Reading a nanobody interface on a Serratia DUF5405 protein

The surface covered here, on a DUF5405 family protein from Serratia, takes in the start of the chain, a short helix and neighbouring strands and loops. The binder is a nanobody with three recognition loops, CDR1 to CDR3. Nothing was measured: all structures and binding effects are computational predictions.

Target sequence: MSYFARTAQGVACYRVDGRYLVTVKEKTYTLHEIRQAEMENVVVIALYSDPLELVSDLINHSLRRKKVNDIAGLIEETQRLANLCRSFIDGGKRAD

Starting nanobody: QVQLQESGGGLVQAGGSLRLSCAGSGRTDDIYVVAWFRQAPGKEREFVSSILWFENTTVYRDSVKGRFTIARDNAANAVYLQMNSLKPEDTAVYYCAARDLFTNDKYWGQGTQVTVSS

This is the structural model for those sequences.
């Protein structure tokens, strides 16, 4: 029987930095932006088979949005965001 | 592919309550966002409330916060809008809308009339 969000039981979901949602459906990783815009409160940015490509794009998207413009800031935000992404990187390896 | 059918509208006195239902059919498996909009005669369609199937995230228009509650019923493949403390200003045709999370495709129902008499 088809019902709203039936696939959610097979989709792992991770919020990152209050701004991004990462969903894992089978072996596909989807990066979403949380926009709090009515029906577009979560909007797809891109799909990935390699989760490290998702992490790279998430970091780049966040850096551009925050207008980080020096090397110290870049290093700090890159490390912080990468650490936040560990949950779905490790979770993907554990198949849960 | 996705069909939405609203129900539960009607005539109610100010201060009363109504419960709207949006039933989904067709390929609803990847519909993770359901929302209610309303349109009064001579006005633009306006957002009322939405629910996202992750962490039960809900959003409400400020003028309905505390009076309206959006909730889901996966067993009935439905989303409800509980409308309490209704005011004449709430009179409108209420539309259910749904969005496929992975394609961003959007679907609309045909609407149900809510009339609040003073």
């Amino acid at each position: 029987m088809s019902y709203f969000a039936r696939t959610a039981q097979g989709v792992a979901c991770y919020r990152v930095d209050g701004r991004y949602l990462v969903t894992v459906k089978e072996k596909t990783y989807t990066l979403h932006e949380i926009r709090q815009a009515e029906m577009e409160n979560v909007v797809v940015i891109a799909l990935y088979s390699d989760p490290l490509e998702l992490v790279s794009d998430l970091i780049n998207h966040s850096l551009r949005r925050k207008k980080v413009n020096d090397i110290a800031g870049l290093i700090e935000e890159t490390q912080r965001l990468a650490n936040l992404c560990r949950s779905f990187i490790d979770g993907g390896k554990r198949a849960d | 592919q996705v069909q939405l059918q609203e129900s539960g509208g009607g005539l109610v006195q100010a201060g009363g309550s109504l419960r709207l239902s949006c039933a989904g059919s067709g390929r609803t498996d990847d519909i993770y966002v359901v929302a209610w909009f309303r349109q009064a005669p001579g006005k633009e369609r306006e957002f009322v409330s939405s629910i996202l199937w992750f962490e039960n995230t809900t959003v409400y228009r400020d003028s309905v916060k505390g009076r309206f509650t959006i909730a889901r019923d996966n067993a009935a493949n439905a989303v409800y809008l509980q409308m309490n403390s209704l005011k004449p200003e709430d009179t409108a045709v209420y539309y259910c809308a749904a969005r496929d999370l992975f394609t961003n495709d959007k679907y609309w129902g045909q609407g149900t009339q809510v009339t609040v008499s003073s």

Numbering is sequential along each chain. Residues belong to the nanobody unless marked as the target's. Each candidate is made from the running best, initially the starting nanobody, and compared with it.

Good or bad for binding: p.Thr28Ser + p.Asp30Thr + p.Tyr32His?

Prediction: Bad. In CDR1, Thr28 hydrogen-bonds to target Ser2 and Tyr3, Asp30 forms a salt bridge with target Lys25, and Tyr32 rests on the target's helix. The candidate has no reliable pose, so the loss cannot be traced to one mutation.

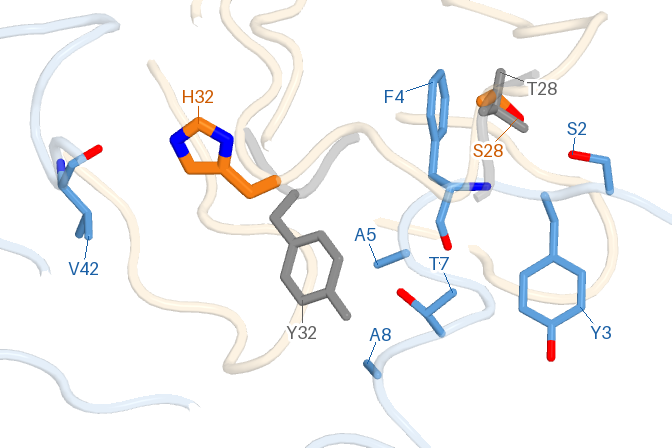
p.Tyr32His and p.Thr28Ser overlaid on the earlier pose near target Tyr3 and Thr7, with old side chains gray, new ones orange and target residues blue. Dashes in these pictures mark polar contacts in a single prediction; the description keeps to bonds found in a majority of the models.

What's the verdict on p.Asn104Thr?

Prediction: Unfavourable, with weaker binding. Asn104 in CDR3 only grazes target Val43 and Val44, yet threonine leaves the pose uncertain. Such light contacts do not explain the result.

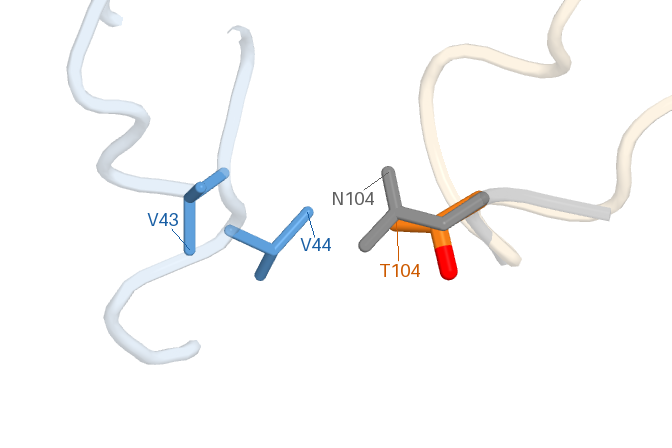
p.Asn104Thr beside target Val43 and Val44.

True or false: p.Asp29Pro + p.Asp30Tyr + p.Leu52Val would favor binding.

Prediction: True, and strongly. Salt bridges to target Arg6 and Lys25 disappear, but Tyr30 packs against target Val11 and Lys25 and hydrogen-bonds to the lysine. Pro29 and CDR2's Val52 make little contact. The pose shifts, bringing Tyr32 to target Leu21 and Glu40. The new packing may outweigh the lost charge pairs, though credit is shared. All three mutations enter the running best.

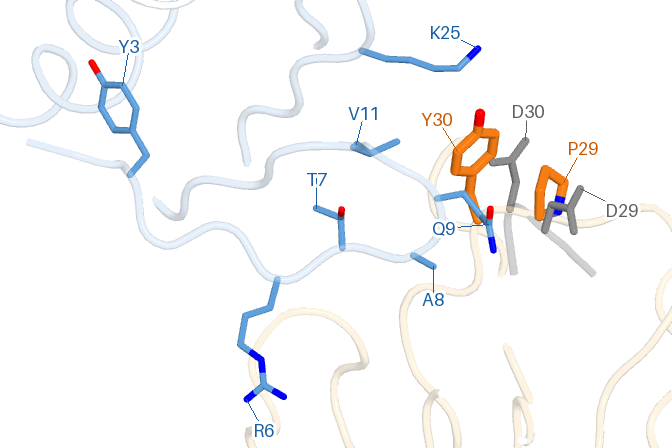
p.Asp29Pro and p.Asp30Tyr near target Arg6, Val11 and Lys25.

What does p.Tyr30Trp do to the interaction?

Prediction: It loosens it. Tryptophan lies against target Arg6 and Val11 but gives up the packing and hydrogen bond with target Lys25. A larger ring apparently cannot replace one tipped with a hydroxyl.

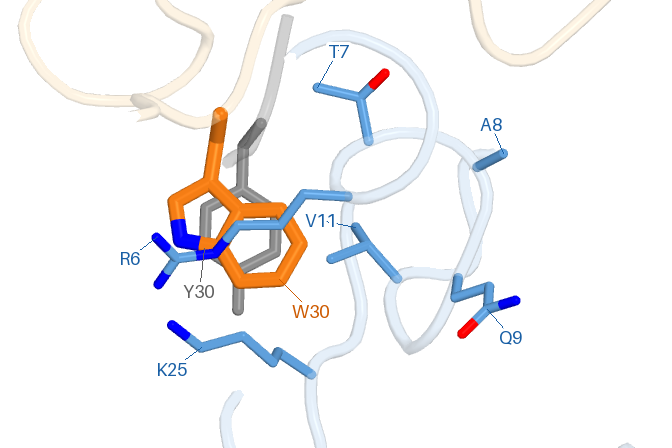
p.Tyr30Trp among target Arg6, Val11 and Lys25.

Good or bad for binding: p.Val33Gln + p.Arg99Asp + p.Phe102Leu?

Prediction: Very bad. CDR1's Val33 sits against target Met39, while CDR3's Arg99 and Phe102 meet target Asn41 and His32. No dependable pose emerges after the change. Added polarity beside methionine, a reversed charge or the missing ring could each contribute.

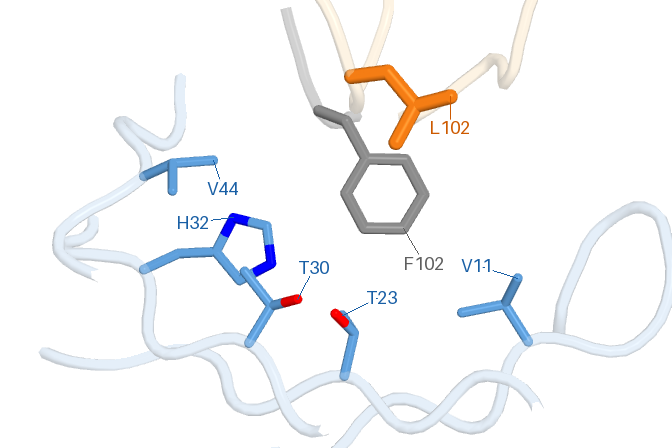
p.Phe102Leu overlaid on the earlier pose near target Thr30 and His32.

What's the verdict on p.Trp53Leu?

Prediction: Favourable, with much stronger binding. In CDR2, Trp53 now only brushes target Ala8, whereas leucine nestles against target Phe4. The backbone of Ser25, Arg27 and Thr28 also gains hydrogen bonds to target Tyr3 and Arg6. The smaller hydrophobic side chain probably lets this stretch of target seat better. Leu53 is carried forward.

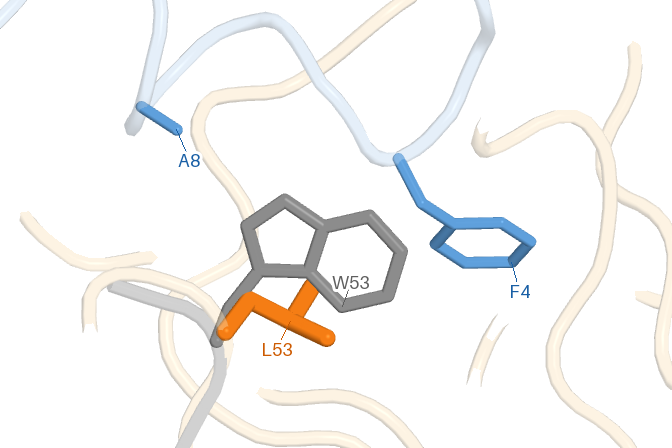
p.Trp53Leu with target Phe4 and Ala8.

True or false: p.Leu53Asn would favor binding.

Prediction: False; it would disfavor binding. Asparagine trades packing on target Phe4 for a hydrogen bond to its backbone. Although framework Arg72 picks up contact with that residue, a nonpolar neighbour of leucine's size seems to suit the ring better.

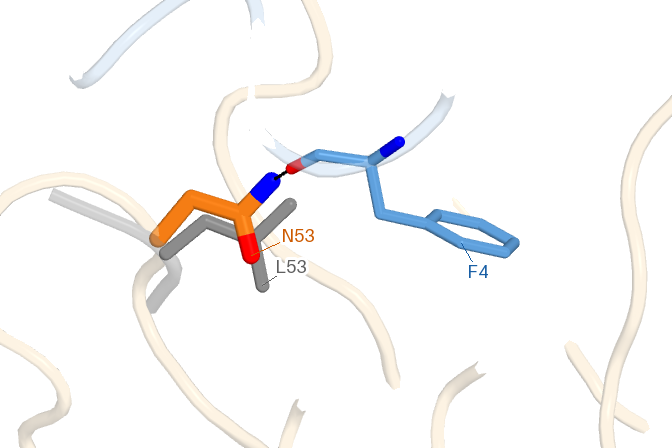
p.Leu53Asn beside target Phe4.

What does p.Arg27Gly + p.Tyr30Thr + p.Arg99Lys do to the interaction?

Prediction: It loosens it. Gly27 drops its backbone bond to target Tyr3, though Gly26 gains one. Thr30 scarcely reaches target Val11 and Lys25, where tyrosine packs well. Lys99 adds hydrogen bonds to target Glu40 and Asn41, which apparently cannot offset the CDR1 losses.

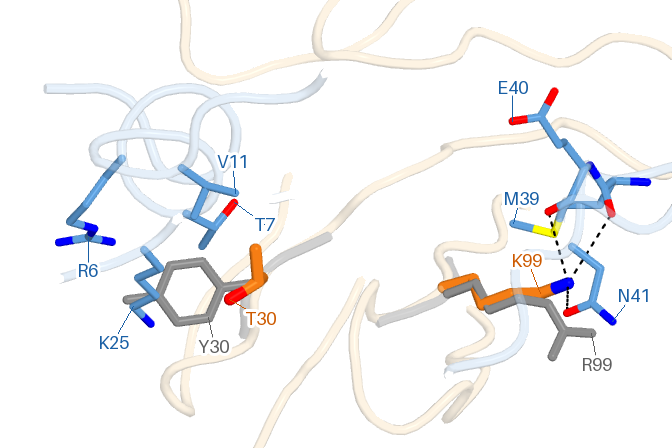
p.Tyr30Thr and p.Arg99Lys with target Val11, Lys25, Glu40 and Asn41.

Good or bad for binding: p.Tyr30Asp?

Prediction: Bad. Aspartate restores the salt bridge to target Lys25 but forfeits tyrosine's packing and its current hydrogen bond to target Arg6. Nearby backbone bonds also go. Tested alone, this reversal suggests that tyrosine is worth more here than a complementary charge.

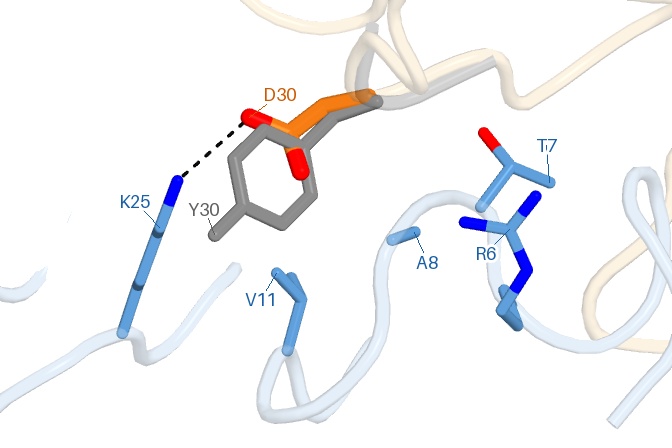
p.Tyr30Asp near target Arg6, Val11 and Lys25.

What's the verdict on p.Tyr32Phe + p.Phe54Tyr + p.Glu55Asn?

Prediction: Neutral, with binding about unchanged. Phe32 lacks the hydroxyl that bonds to target Arg15 and Glu40, but Tyr54 in CDR2 takes over both partners, plausibly compensating. Asn55 loses the salt bridge to target Arg15. The running best stays.

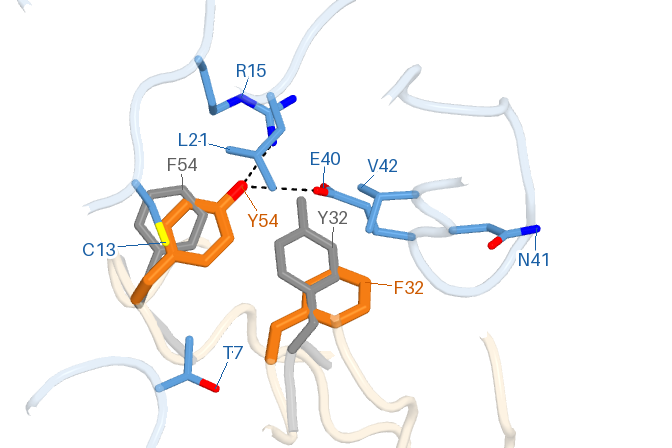
p.Tyr32Phe and p.Phe54Tyr around target Arg15, Leu21 and Glu40.

True or false: p.Tyr32Phe + p.Ala35Leu + p.Ser50Thr would favor binding.

Prediction: False; it would strongly disfavor binding. Phe32 keeps only its packing on target Val42, and no new hydroxyl takes over the lost bonds. Leu35 loses alanine's contact with target Met39, perhaps through crowding. Thr50 preserves serine's bond to the backbone of target Glu38, making it the less obvious suspect.

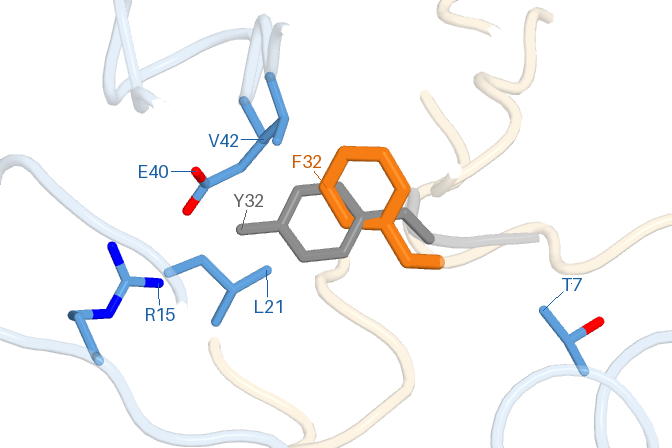
p.Tyr32Phe with target Arg15, Glu40 and Val42.

What does p.Thr28Tyr + p.Ile31Thr + p.Phe102Tyr do to the interaction?

Prediction: It loosens it. Tyr28 moves from target Tyr3 to Met1 and loses the backbone bond to target Arg6. Thr31 keeps isoleucine's contacts but offers target Phe4 a more polar surface. Tyr102 exchanges target Val11 for Thr30. Their separate effects are unresolved.

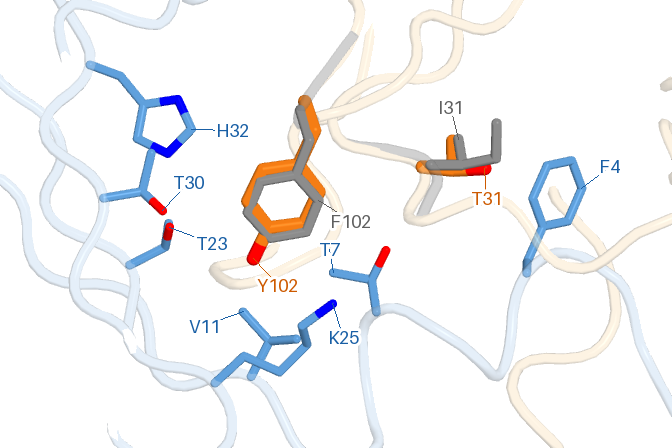
p.Phe102Tyr and p.Ile31Thr with target Phe4, Thr30 and His32.

Good or bad for binding: p.Val52Thr + p.Leu101Lys + p.Asn104Asp?

Prediction: Very bad. In the running best, Val52 touches target Glu40, CDR3's Leu101 fits against target Thr23 and His32, and Asn104 hydrogen-bonds to target Asn41. The candidate cannot be placed with confidence. Putting charges at these close contacts may be costly, since charged groups resist shedding water.

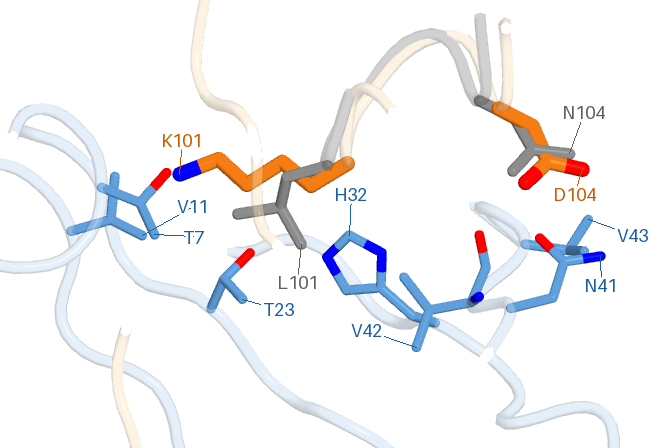
p.Leu101Lys and p.Asn104Asp overlaid on the earlier pose near target Thr23, His32 and Asn41.

What's the verdict on p.Val34Leu?

Prediction: Unfavourable, with weaker binding. Both side chains meet target Phe4, but with leucine, Tyr30 loses its bond to target Arg6 and Phe102 leaves target Val11. The extra bulk in CDR1 may nudge the interface out of place.

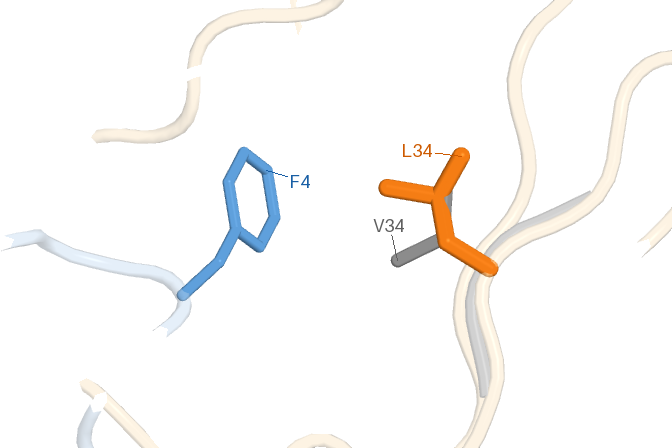
p.Val34Leu against target Phe4.

True or false: p.Leu101Phe would favor binding.

Prediction: False; it would strongly disfavor binding. The ring keeps target Thr23 but swaps target His32 for Val11. Farther away, Phe47 loses target Met39 and Phe54 loses target Arg15. This site seems to select for shape as well as hydrophobicity.

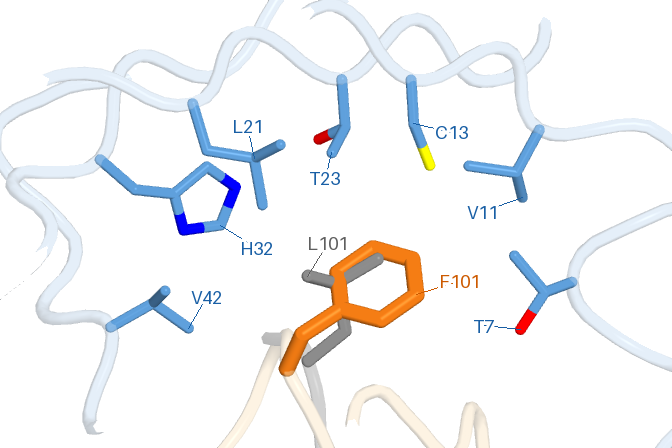
p.Leu101Phe among target Val11, Thr23 and His32.

What does p.Tyr32Trp + p.Val33Asn + p.Val52Pro do to the interaction?

Prediction: It loosens it greatly. Trp32 packs on target Glu40, Asn41 and Val42 without tyrosine's hydrogen bonds. Asn33 sets a polar amide against target Met39, and Pro52 loses target Glu40. Other CDR1 contacts fall away too, and no single cause stands out.

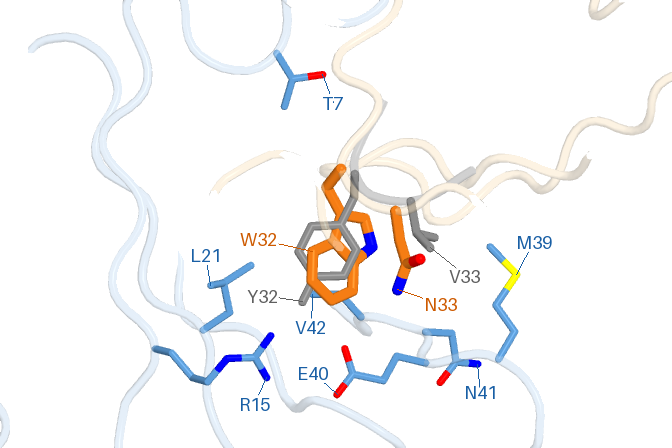
p.Tyr32Trp and p.Val33Asn near target Arg15, Met39 and Glu40.

Good or bad for binding: p.Phe54Tyr?

Prediction: Neither good nor bad. The ring still covers target Cys13, Arg15 and Leu21, and its hydroxyl bonds to target Arg15 and Glu40. Tyr32, however, gives up those same bonds and turns to the target's backbone. The tyrosines appear to compete for partners, and Phe54 stays.

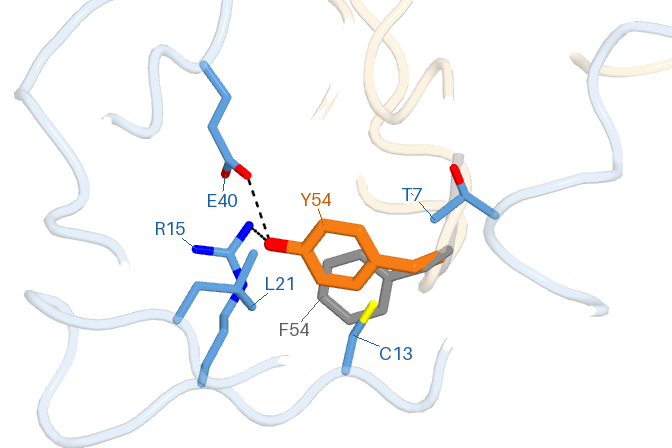
p.Phe54Tyr with target Cys13, Arg15, Leu21 and Glu40.

What's the verdict on p.Thr28Ile + p.Arg99Asn + p.Phe102Tyr?

Prediction: Favourable: binding improves. Ile28 keeps threonine's packing on target Tyr3 and Arg6 and its backbone bond. Asn99 retains arginine's packing and adds a hydrogen bond to target Asn41. Tyr102 leaves target Val11 and lies along target Lys25, Thr30 and His32. Tyr102 also appears in a losing candidate, so the credit belongs to the set, which is carried forward.

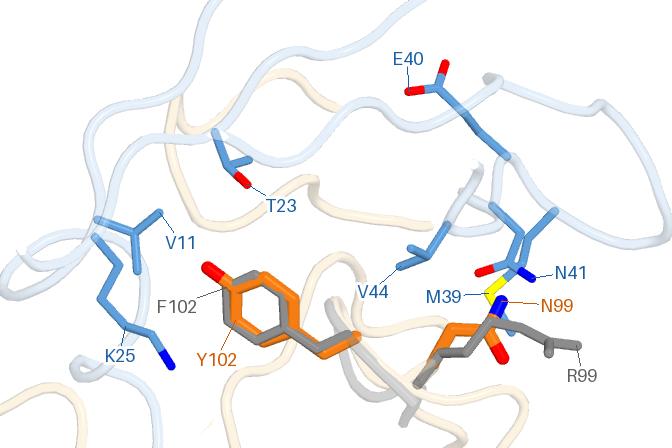
p.Phe102Tyr and p.Arg99Asn near target Lys25, Met39 and Asn41.

That candidate is the overall best, with a confidently modelled interface and far stronger predicted binding than the start. It carries p.Thr28Ile + p.Asp29Pro + p.Asp30Tyr + p.Leu52Val + p.Trp53Leu + p.Arg99Asn + p.Phe102Tyr.

Final nanobody: QVQLQESGGGLVQAGGSLRLSCAGSGRIPYIYVVAWFRQAPGKEREFVSSIVLFENTTVYRDSVKGRFTIARDNAANAVYLQMNSLKPEDTAVYYCAANDLYTNDKYWGQGTQVTVSS

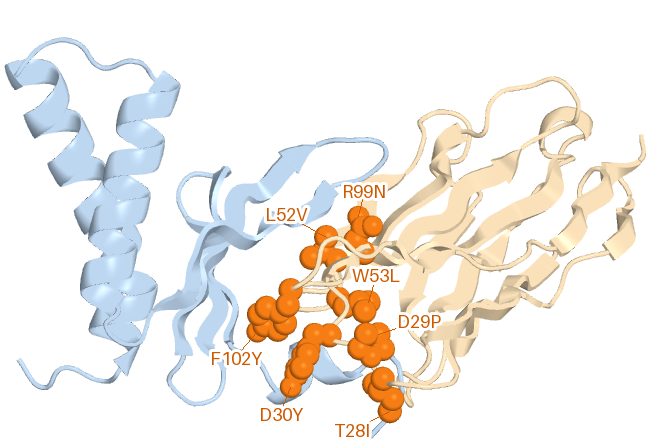
The final complex, with the target pale blue, the nanobody pale orange and side chains that differ from the start as orange spheres.

What does this target want? The predictions favor moderately sized hydrophobic side chains around target Phe4, namely Ile31, Val34 and especially Leu53, with nearby backbone bonds to target Tyr3, Arg6 and Thr7. They favor Tyr30 across target Arg6, Val11 and Lys25, an aromatic ring at position 54 over target Cys13 and Leu21, and a tyrosine hydroxyl serving target Arg15 and Glu40, supplied here by Tyr32. Leu101 suits target Thr23 and His32. With less direct evidence, they support small nonpolar Val33 and Ala35 beside target Met39, an amide at 99 facing target Asn41, and a ring at 102.

The predictions argue against extra bulk at positions 30, 34, 53 and 101, against trading packing for a polar bond at 30 or 53, and against adding a hydroxyl whose partners are already taken.